A minibinder against a zinc finger CGNR domain-containing protein

The starting design was a helical minibinder of 63 residues that laid its second and third helices against the target, a zinc finger CGNR domain-containing protein.

Target sequence: MHLNPYGEYAVLLAASLANDWPQDRDAIVDRTRKHGMTMEFTAAADDHRRVRRVVDEWLTVVDAQDPHERARLLNRHMVAAAAYPRLTDHDDEGWHLHYRDDDATSLPAVLAAVFSVGTALHLTTRGMQRLRRCAAGDDPGDPCSAVVVDVTRNGRQRYCSVRCANRAAVRRHRARNEEDSRQRSIGRAR

Starting binder: SEEREKAIERVKELLEKLQKAGPGFDPETTKAIYPASAALILRNPSMAEFVIAMLEAAVKAVS

Computed backbone of the complex, before any changes:
């Protein structure tokens, strides 16, 4: 495994799933392997849908308005991931501790935990600004909703791709030409 | 198991290094990272390498 020197492979996996949602469970598993996870997952019929829900919950962290709310959401996710044994009266043998063993290899459960830990590490070590939506989100013709995980040295990555950055530059150029035309019209009417 | 306990001890060591790195590391987030990281390893020992790699990279980032 050839690791990213900044250690953001868990948060990069989450963004990868959000930005290019896989068609089925096997494609999700393939994506996890490309990001360095080598474990086997127990298959369940609704894994694809349940992972979609995990990604959607993670996106609420991406979209949080301020660092305090973002930390609160992450802490909630990490508490849920730290499943503790609980007492149960299973099989009428009296109360005893029970781990949720089916979650140990569950794809959605593992990903929820991995995303929360990896995102917390990224934000606390690299900065809250390094996880955001693409700055091309306000494009009226083709809004971009992609998540940007900024692993650059300068921390200035604003767009998910060169394509989105170029489209934004074209929009600014067109808007300037329209403003210049309006100002010439206003100037003449004076 | 003994392998699991070693992995969890390594997680504790790495989190102590992150906390010691000083400003820019949130103590409340550090408190939450440990039980979540430990749970990943306790429930599935094959996750130990992945979890430790994430923490080692985080320590490098603040060094």
């Amino acid at each position: 495994m050839h690791l990213n020197p900044y250690g953001e492979y868990a948060v990069l996996l989450a963004a990868s799933l959000a930005n290019d949602w896989p068609q089925d469970r096997d494609a999700i598993v393939d994506r996890t392997r490309k990001h360095g996870m080598t474990m086997e997952f127990t298959a369940a019929a609704d894994d694809h849908r349940r992972v979609r829900r995990v990604v959607d919950e993670w996106l609420t962290v991406v979209d949080a308005q301020d660092p305090h709310e973002r930390a609160r959401l992450l802490n909630r996710h990490m508490v849920a991931a730290a499943a503790y044994p609980r007492l149960t009266d299973h099989d009428d043998e009296g109360w005893h501790l029970h781990y949720r063993d089916d979650d140990a290899t569950s794809l959605p459960a593992v990903l929820a935990a991995v995303f929360s830990v990896g995102t917390a590490l990224h934000l606390t070590t690299r900065g809250m600004q390094r996880l955001r939506r693409c700055a091309a989100g306000d494009d009226p013709g083709d809004p971009c909703s992609a998540v940007v995980v900024d692993v650059t040295r300068n921390g200035r990555q604003r767009y998910c791709s060169v394509r989105c950055a170029n489209r934004a530059a074209v929009r600014r150029h067109r808007a300037r030409n329209e403003e210049d035309s309006r100002q010439r019209s206003i100037g003449r009417a004076r | 198991s003994e392998e699991r306990e070693k992995a969890i001890e390594r997680v504790k060591e790495l989190l102590e290094k992150l906390q010691k790195a000083g400003p820019g590391f949130d103590p409340e987030t550090t408190k939450a990272i440990y039980p979540a990281s430990a749970a990943l390893i306790l429930r599935n020992p094959s996750m130990a390498e992945f979890v430790i790699a994430m923490l080692e990279a985080a320590v490098k980032a603040v060094s």

All structures and binding outcomes here are predictions, with no measurements behind them.

Along binder helix 2, Ala32, Ile33 and Ala36 gathered around target Met78, while Leu40 met target Ala113 and Val114. From helix 3, Phe50 reached target Ala10, Gly36, Met37 and Val114, and Leu55 and Ala58 covered target Leu121. Binder loop residues Phe25 and Asn44 touched target Thr124 and Met39, respectively. Each step mutated the parent sequence, meaning the best binder so far.

The first step was Phe50Tyr, adding a hydroxyl to the ring beside target Ala10 and Met37. The calculation suggested better binding, and the mutation was kept. Tyrosine retained target Gly36, Met37 and Val114 and traded Ala10 for Tyr9, while binder Phe25 gained target Leu74. The site probably suited a ring with a polar tip.

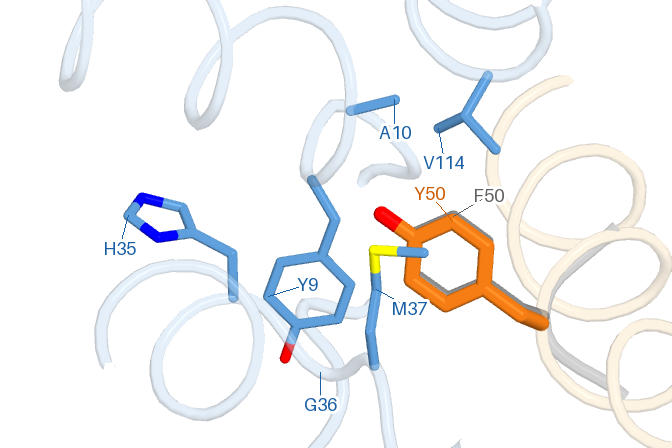
Phe50Tyr, with the old side chain gray, the new one orange, and target Tyr9, Ala10, Gly36, Met37 and Val114 blue. The close-ups each come from a single predicted structure, whose polar contacts are dashed; only those that persist from model to model count as bonds in the text.

Lys60Glu reversed the charge of a helix 3 residue with no consistent target partner. The mutant looked like an improvement in predicted binding and became the parent sequence. Glu60 found no steady partner either, and some packing elsewhere disappeared, so the contacts did not explain the gain.

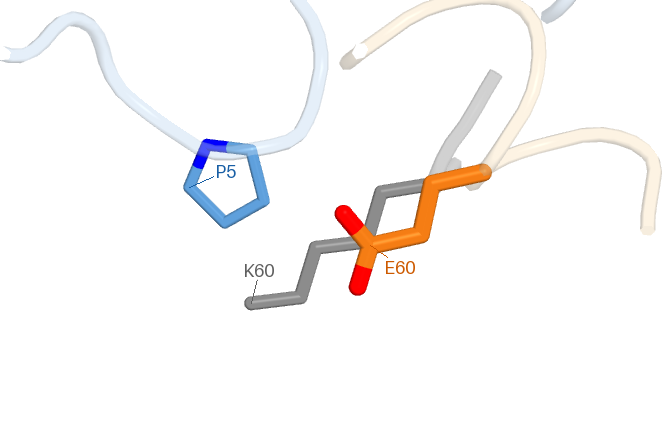
Lys60Glu near target Pro5.

The Ala57Ser variant altered a helix 3 residue resting on target Tyr6. It was predicted to bind about as well as the parent sequence, which stayed in place. Serine kept that contact and hydrogen-bonded to the backbone of target Gly7, perhaps only repaying the cost of taking its hydroxyl out of water.

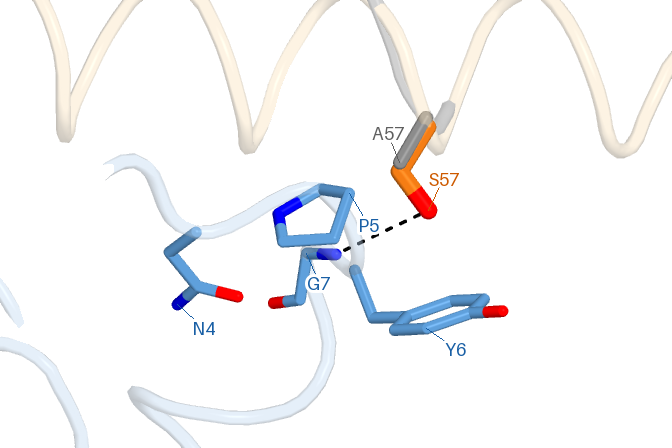
Ala57Ser beside target Tyr6 and Gly7.

Met47Phe + Tyr50Met also fell in helix 3. Met47 had touched target Met39, and Tyr50, besides its packing, by now hydrogen-bonded to the backbone of target Ala10. The modelled complex seemed far more loosely bound. Phe47 spread across target Met37, Met39 and Val110, but Met50 lost the hydrogen bond along with target Gly36 and Met37, which may have outweighed that gain.

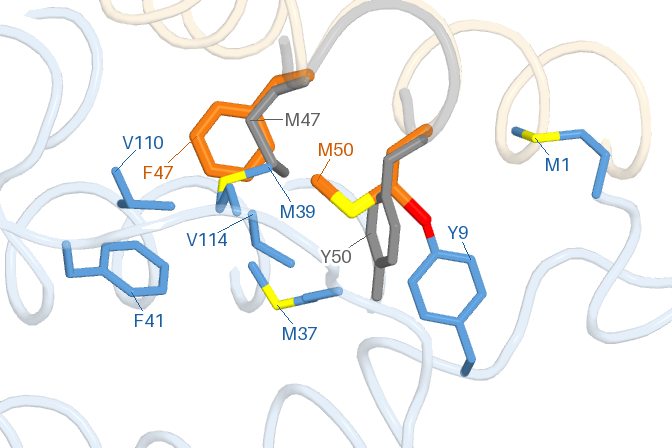
Met47Phe + Tyr50Met among target Tyr9, Met37, Met39, Val110 and Val114.

Tyr50Met alone removed the same ring and hydroxyl. Its predicted effect was strongly unfavorable. Methionine touched target Tyr9 and Met37 but gave up Ala10, Gly36 and Val114. A flexible chain apparently could not replace tyrosine, and this mutation could have accounted for the previous result by itself.

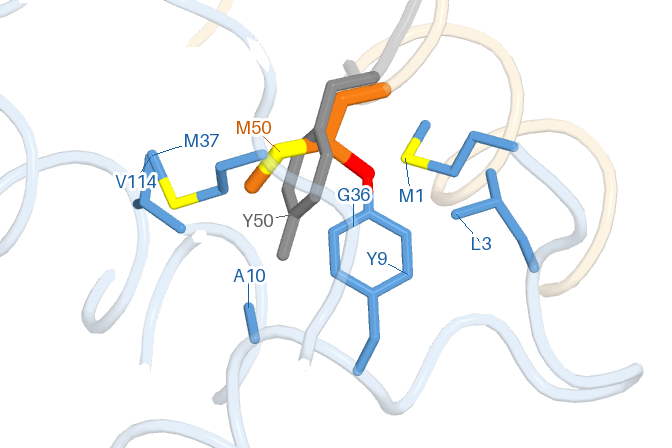
Tyr50Met with target Tyr9, Ala10, Gly36, Met37 and Val114.

Asn44Leu changed the loop between helices 2 and 3, where asparagine lay against target Ala104. The takeaway was that predicted binding deteriorated sharply. Leucine reached target Met39 and Val110 instead, and binder Arg43 lost target Tyr84. Asparagine often supports tight turns, so the loop may have needed its geometry or polarity.

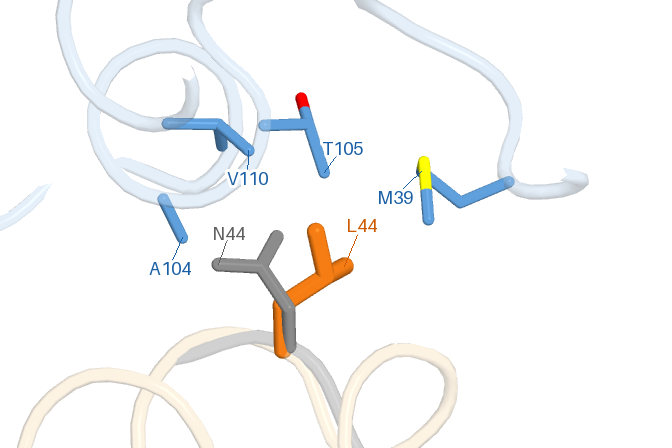
Asn44Leu near target Met39, Ala104 and Val110.

Tyr50Phe restored the original residue, deleting only the hydroxyl bonded to target Ala10. The calculation suggested much poorer binding. The ring still met target Gly36, Met37 and Val114, and added Tyr9. With packing preserved, the backbone hydrogen bond was the likeliest source of tyrosine's advantage.

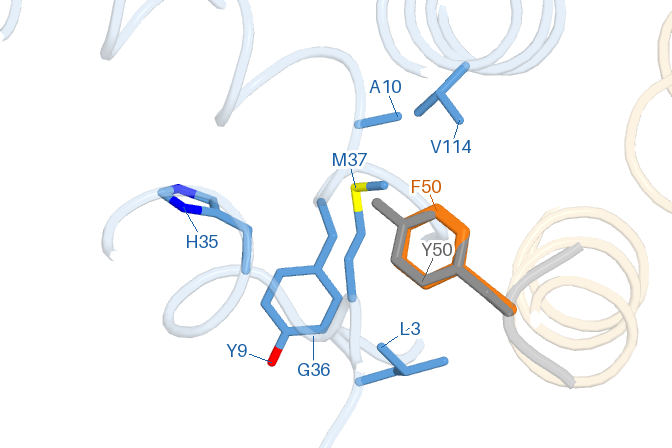
Tyr50Phe with target Tyr9, Ala10, Met37 and Val114.

Ala39Trp + Ala57Leu enlarged alanines in helices 2 and 3 that touched target Ala82 and Tyr6, respectively. In the prediction, this looked like a long step backward. Trp39 contacted a broad patch including target Ala83, Ala104 and Val110, and Leu57 met target Pro5 and Gly7, but binder Phe25 left target Ala71, Leu123 and Met128. The bulk may have disturbed the seating, though neither mutation was tested alone.

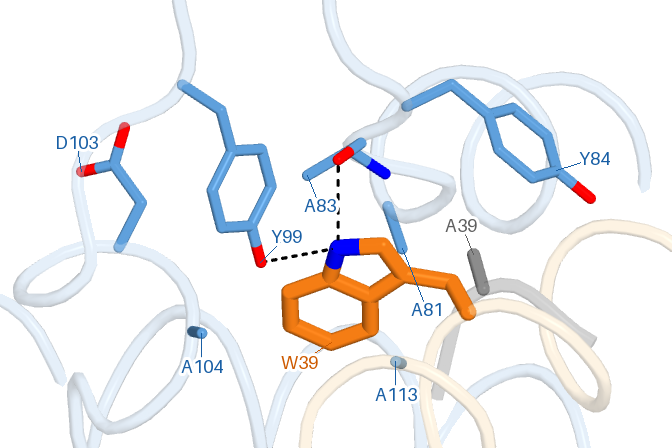
Ala39Trp among target Ala83, Tyr84, Ala104 and Ala113.

Next came Phe25Gly + Leu42Phe. Phe25 had nestled among target Arg70, Ala71, Leu123, Thr124 and Met128, whereas Leu42 in helix 2 only grazed target Tyr99. The variant was predicted to be much the weaker binder. Gly25 made a backbone hydrogen bond with target Thr124, and Phe42 found no lasting partner. Losing the ring and loosening the loop seemed the likelier cause, although the pairing left that open.

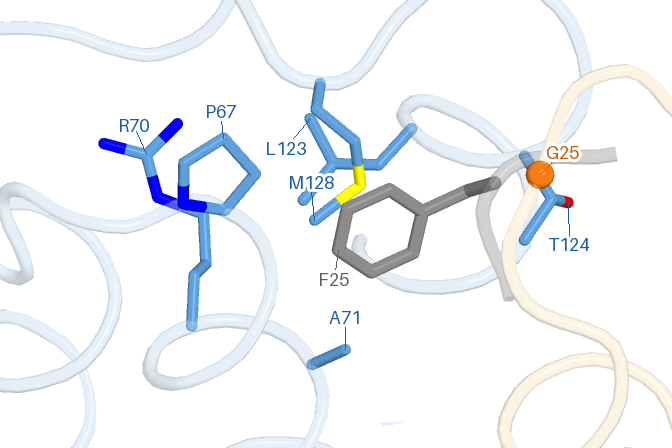
Phe25Gly with target Arg70, Ala71, Leu123, Thr124 and Met128.

Ile33Met replaced the helix 2 residue lying against target Met78, Ala120 and Leu121. With it, the modelled complex seemed much less tightly bound. Methionine kept the same partners, so those contacts offered no explanation. Binder Asp26, Ala39 and Arg43 lost packing, hinting that branched isoleucine seated the helix better.

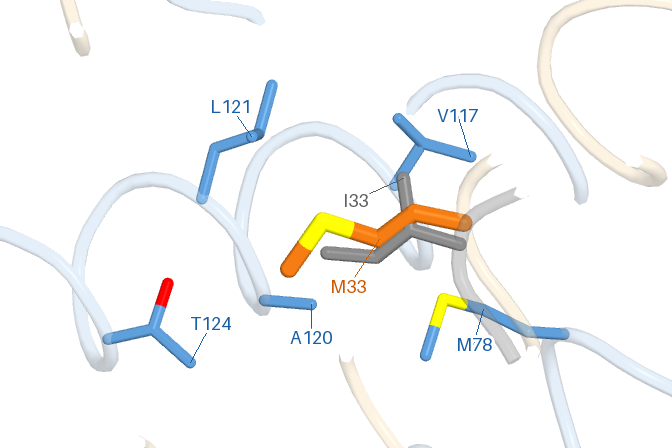
Ile33Met against target Met78, Ala120 and Leu121.

Arg43Leu + Glu60Lys followed. Arg43, at the end of helix 2, had hydrogen-bonded to the backbone of target Ala81 and leaned on target Tyr84 and Tyr99, while Glu60 had no regular contact. The pair was computed to be very unfavorable. Leu43 kept the tyrosines but could not donate the hydrogen bond, and Lys60 remained unengaged. Both the lost bond and the reversal of an earlier gain may have contributed.

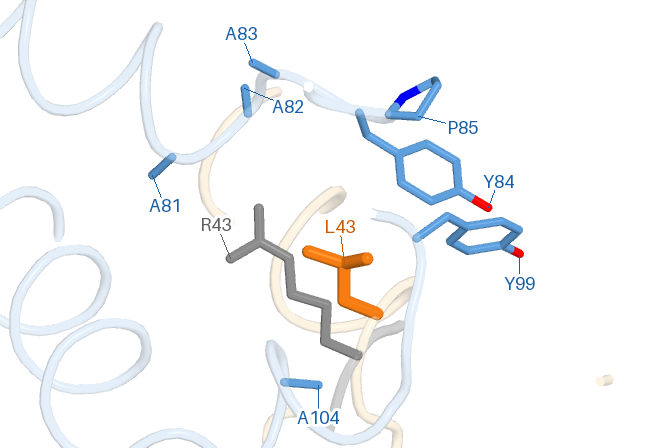
Arg43Leu near target Ala81, Tyr84 and Tyr99.

Ile33Val shortened the side chain spanning target Met78, Ala120 and Leu121 by one carbon. The upshot was that predicted binding declined. Valine reached only target Met78. Since the penalty was milder than methionine's, branching and length probably both mattered.

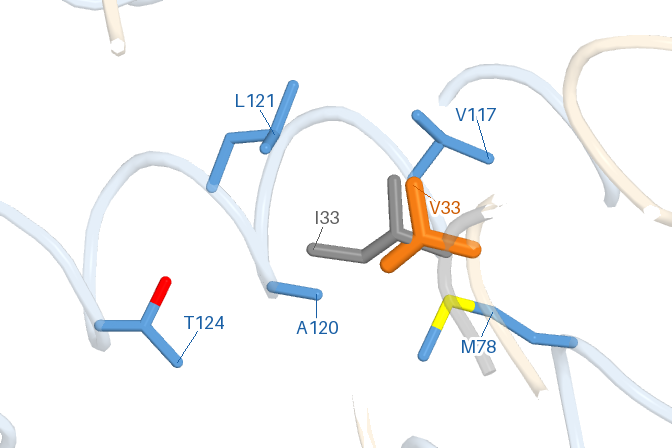
Ile33Val against target Met78, Ala120 and Leu121.

Asn44Met returned to the loop residue beside target Ala104. The calculation pointed to far poorer binding. Methionine kept that neighbor and added target Met39 and Val110, so, as with leucine, extra hydrophobic contact apparently could not make up for losing asparagine.

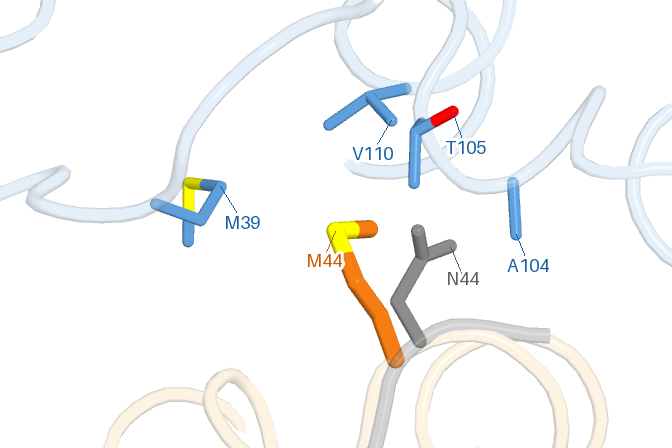
Asn44Met near target Met39, Ala104 and Val110.

Leu18Trp + Ile33Arg changed a helix 1 leucine that skimmed target Leu121, Thr124 and Thr125, together with the isoleucine on target Met78, Ala120 and Leu121. This looked like a major setback for predicted binding. The variant could not be placed reliably, so no new contacts could be read. Burying a charge in that nonpolar patch, or crowding the binder with tryptophan, could have been responsible.

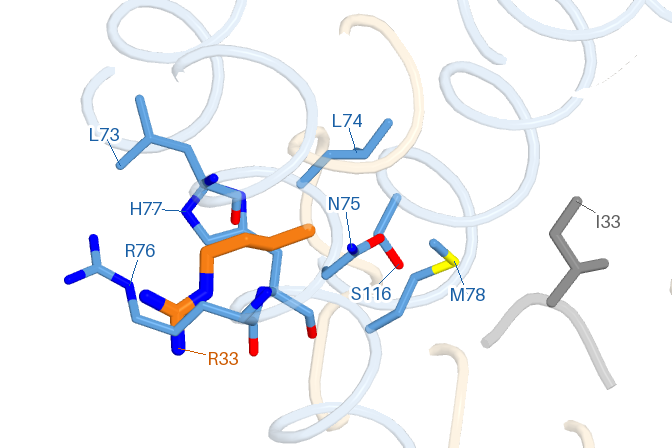
Ile33Arg, with the variant overlaid on the earlier design's pose, near target Leu74, Asn75 and Met78.

The Pro35Lys + Ala53Asn variant replaced a helix 2 proline that brushed target Ala82 and a helix 3 alanine with no stable contact. It was predicted to be the stronger binder and became the parent sequence. Lys35 still only brushed target Ala82, Asn53 met target Tyr6, and binder Phe25 shifted toward target Leu121 and Thr125. The new packing or the removal of a helical proline may have helped, but their effects were not separated.

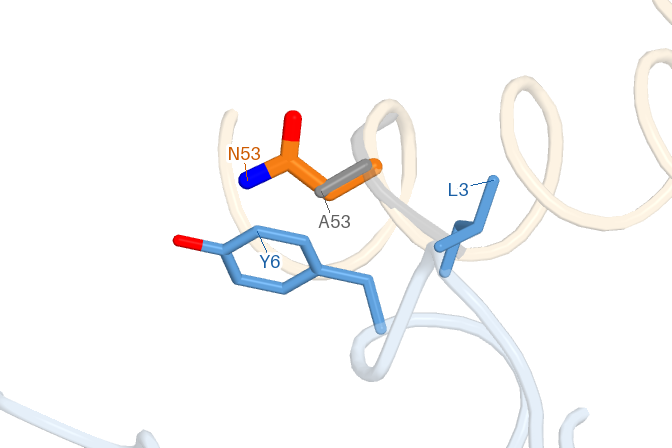
Ala53Asn beside target Leu3 and Tyr6.

Met54Lys put a charge where helix 3 rested on target Val117. The modelled complex seemed far more loosely held. Lysine lay against target Leu121 instead, and binder Arg43 and Tyr50 lost their hydrogen bonds to target Ala82 and Ala10, respectively. A charge on this hydrophobic face probably displaced the binder.

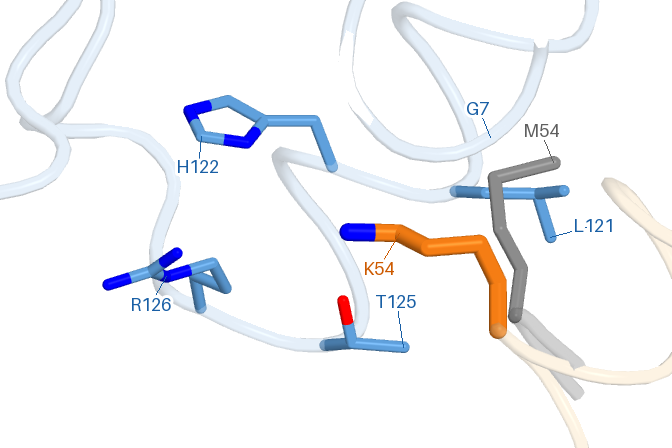
Met54Lys, with the old binder overlaid on the new pose, near target Leu121, His122 and Thr125.

Asn44Leu + Met54Leu replaced that methionine on target Val117 and the loop asparagine, which now touched target Met39 and hydrogen-bonded to the backbone of target Ala104. The predicted effect was unfavorable. Leu44 made only glancing contacts, and Leu54 moved to target Ala10. The missing hydrogen bond plausibly hurt, but Leu54's share remained unknown.

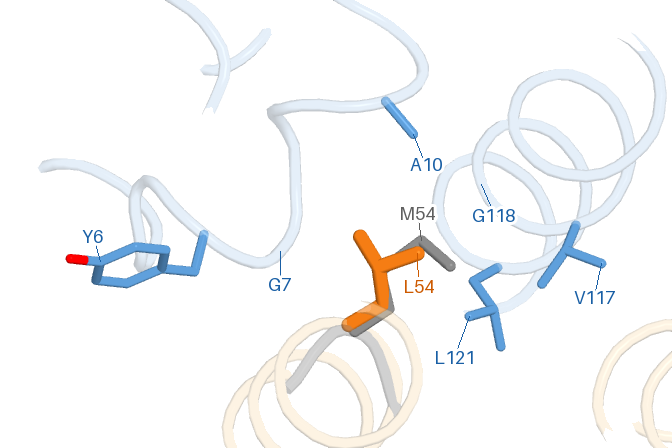
Met54Leu among target Ala10, Val117 and Leu121.

Arg43Gln + Tyr50His exchanged the arginine bonded to the backbone of target Ala81 and Ala82, and the tyrosine bonded to target Ala10. In short, predicted binding deteriorated. Gln43 only skirted target Tyr84 and Arg100, and His50 sat loosely by target Gly36 and Met37. Both were polar, but probably too short to make the same bonds.

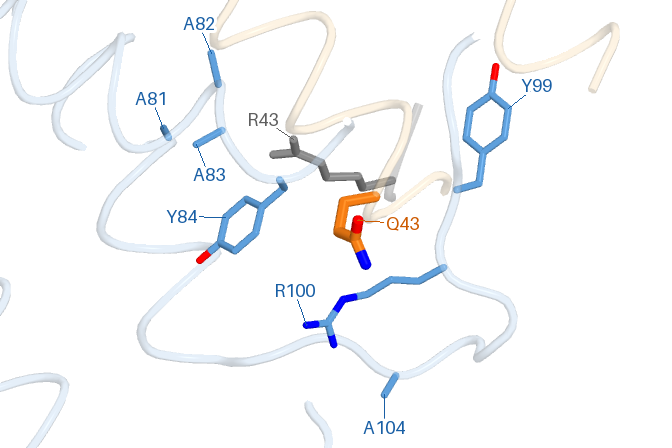
Arg43Gln near target Ala81, Ala82, Tyr84 and Arg100.

The best design overall carried Pro35Lys + Phe50Tyr + Ala53Asn + Lys60Glu and was predicted to bind far better than the start. In its confidently modelled interface, Glu60 hydrogen-bonded to target Asn4, a contact not seen when that mutation was first kept.

Final binder: SEEREKAIERVKELLEKLQKAGPGFDPETTKAIYKASAALILRNPSMAEYVINMLEAAVEAVS

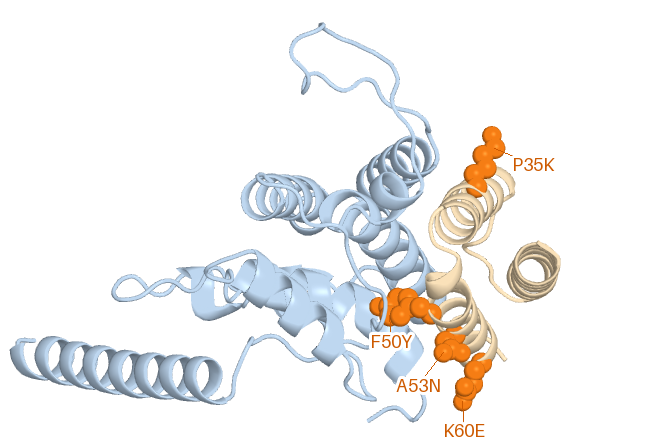
The final complex, with the target pale blue, the binder pale orange, and side chains that differ from the start as orange spheres.

For this target, the predictions favored a fitted hydrophobic face bordered by hydrogen bonds to the target backbone. On that face, they preferred branched Ile33 against target Met78 and Leu121, nonpolar Met54 on target Val117, and probably aromatic Phe25 near target Thr124. Around it, they favored Tyr50, with both ring and hydroxyl, at target Ala10, small polar Asn44 at target Ala104, and probably the long donor Arg43 at target Ala81 and Ala82. Glutamate was preferred to lysine at binder position 60, and Lys35 and Asn53 helped as a pair.

The predictions argued against charges on the hydrophobic face, hydrophobic replacements for Asn44, shortening Arg43 and Tyr50, and enlarging Ala39 and Ala57 together. Added contacts alone were a poor guide, since several larger side chains touched more of the target in variants expected to bind less well.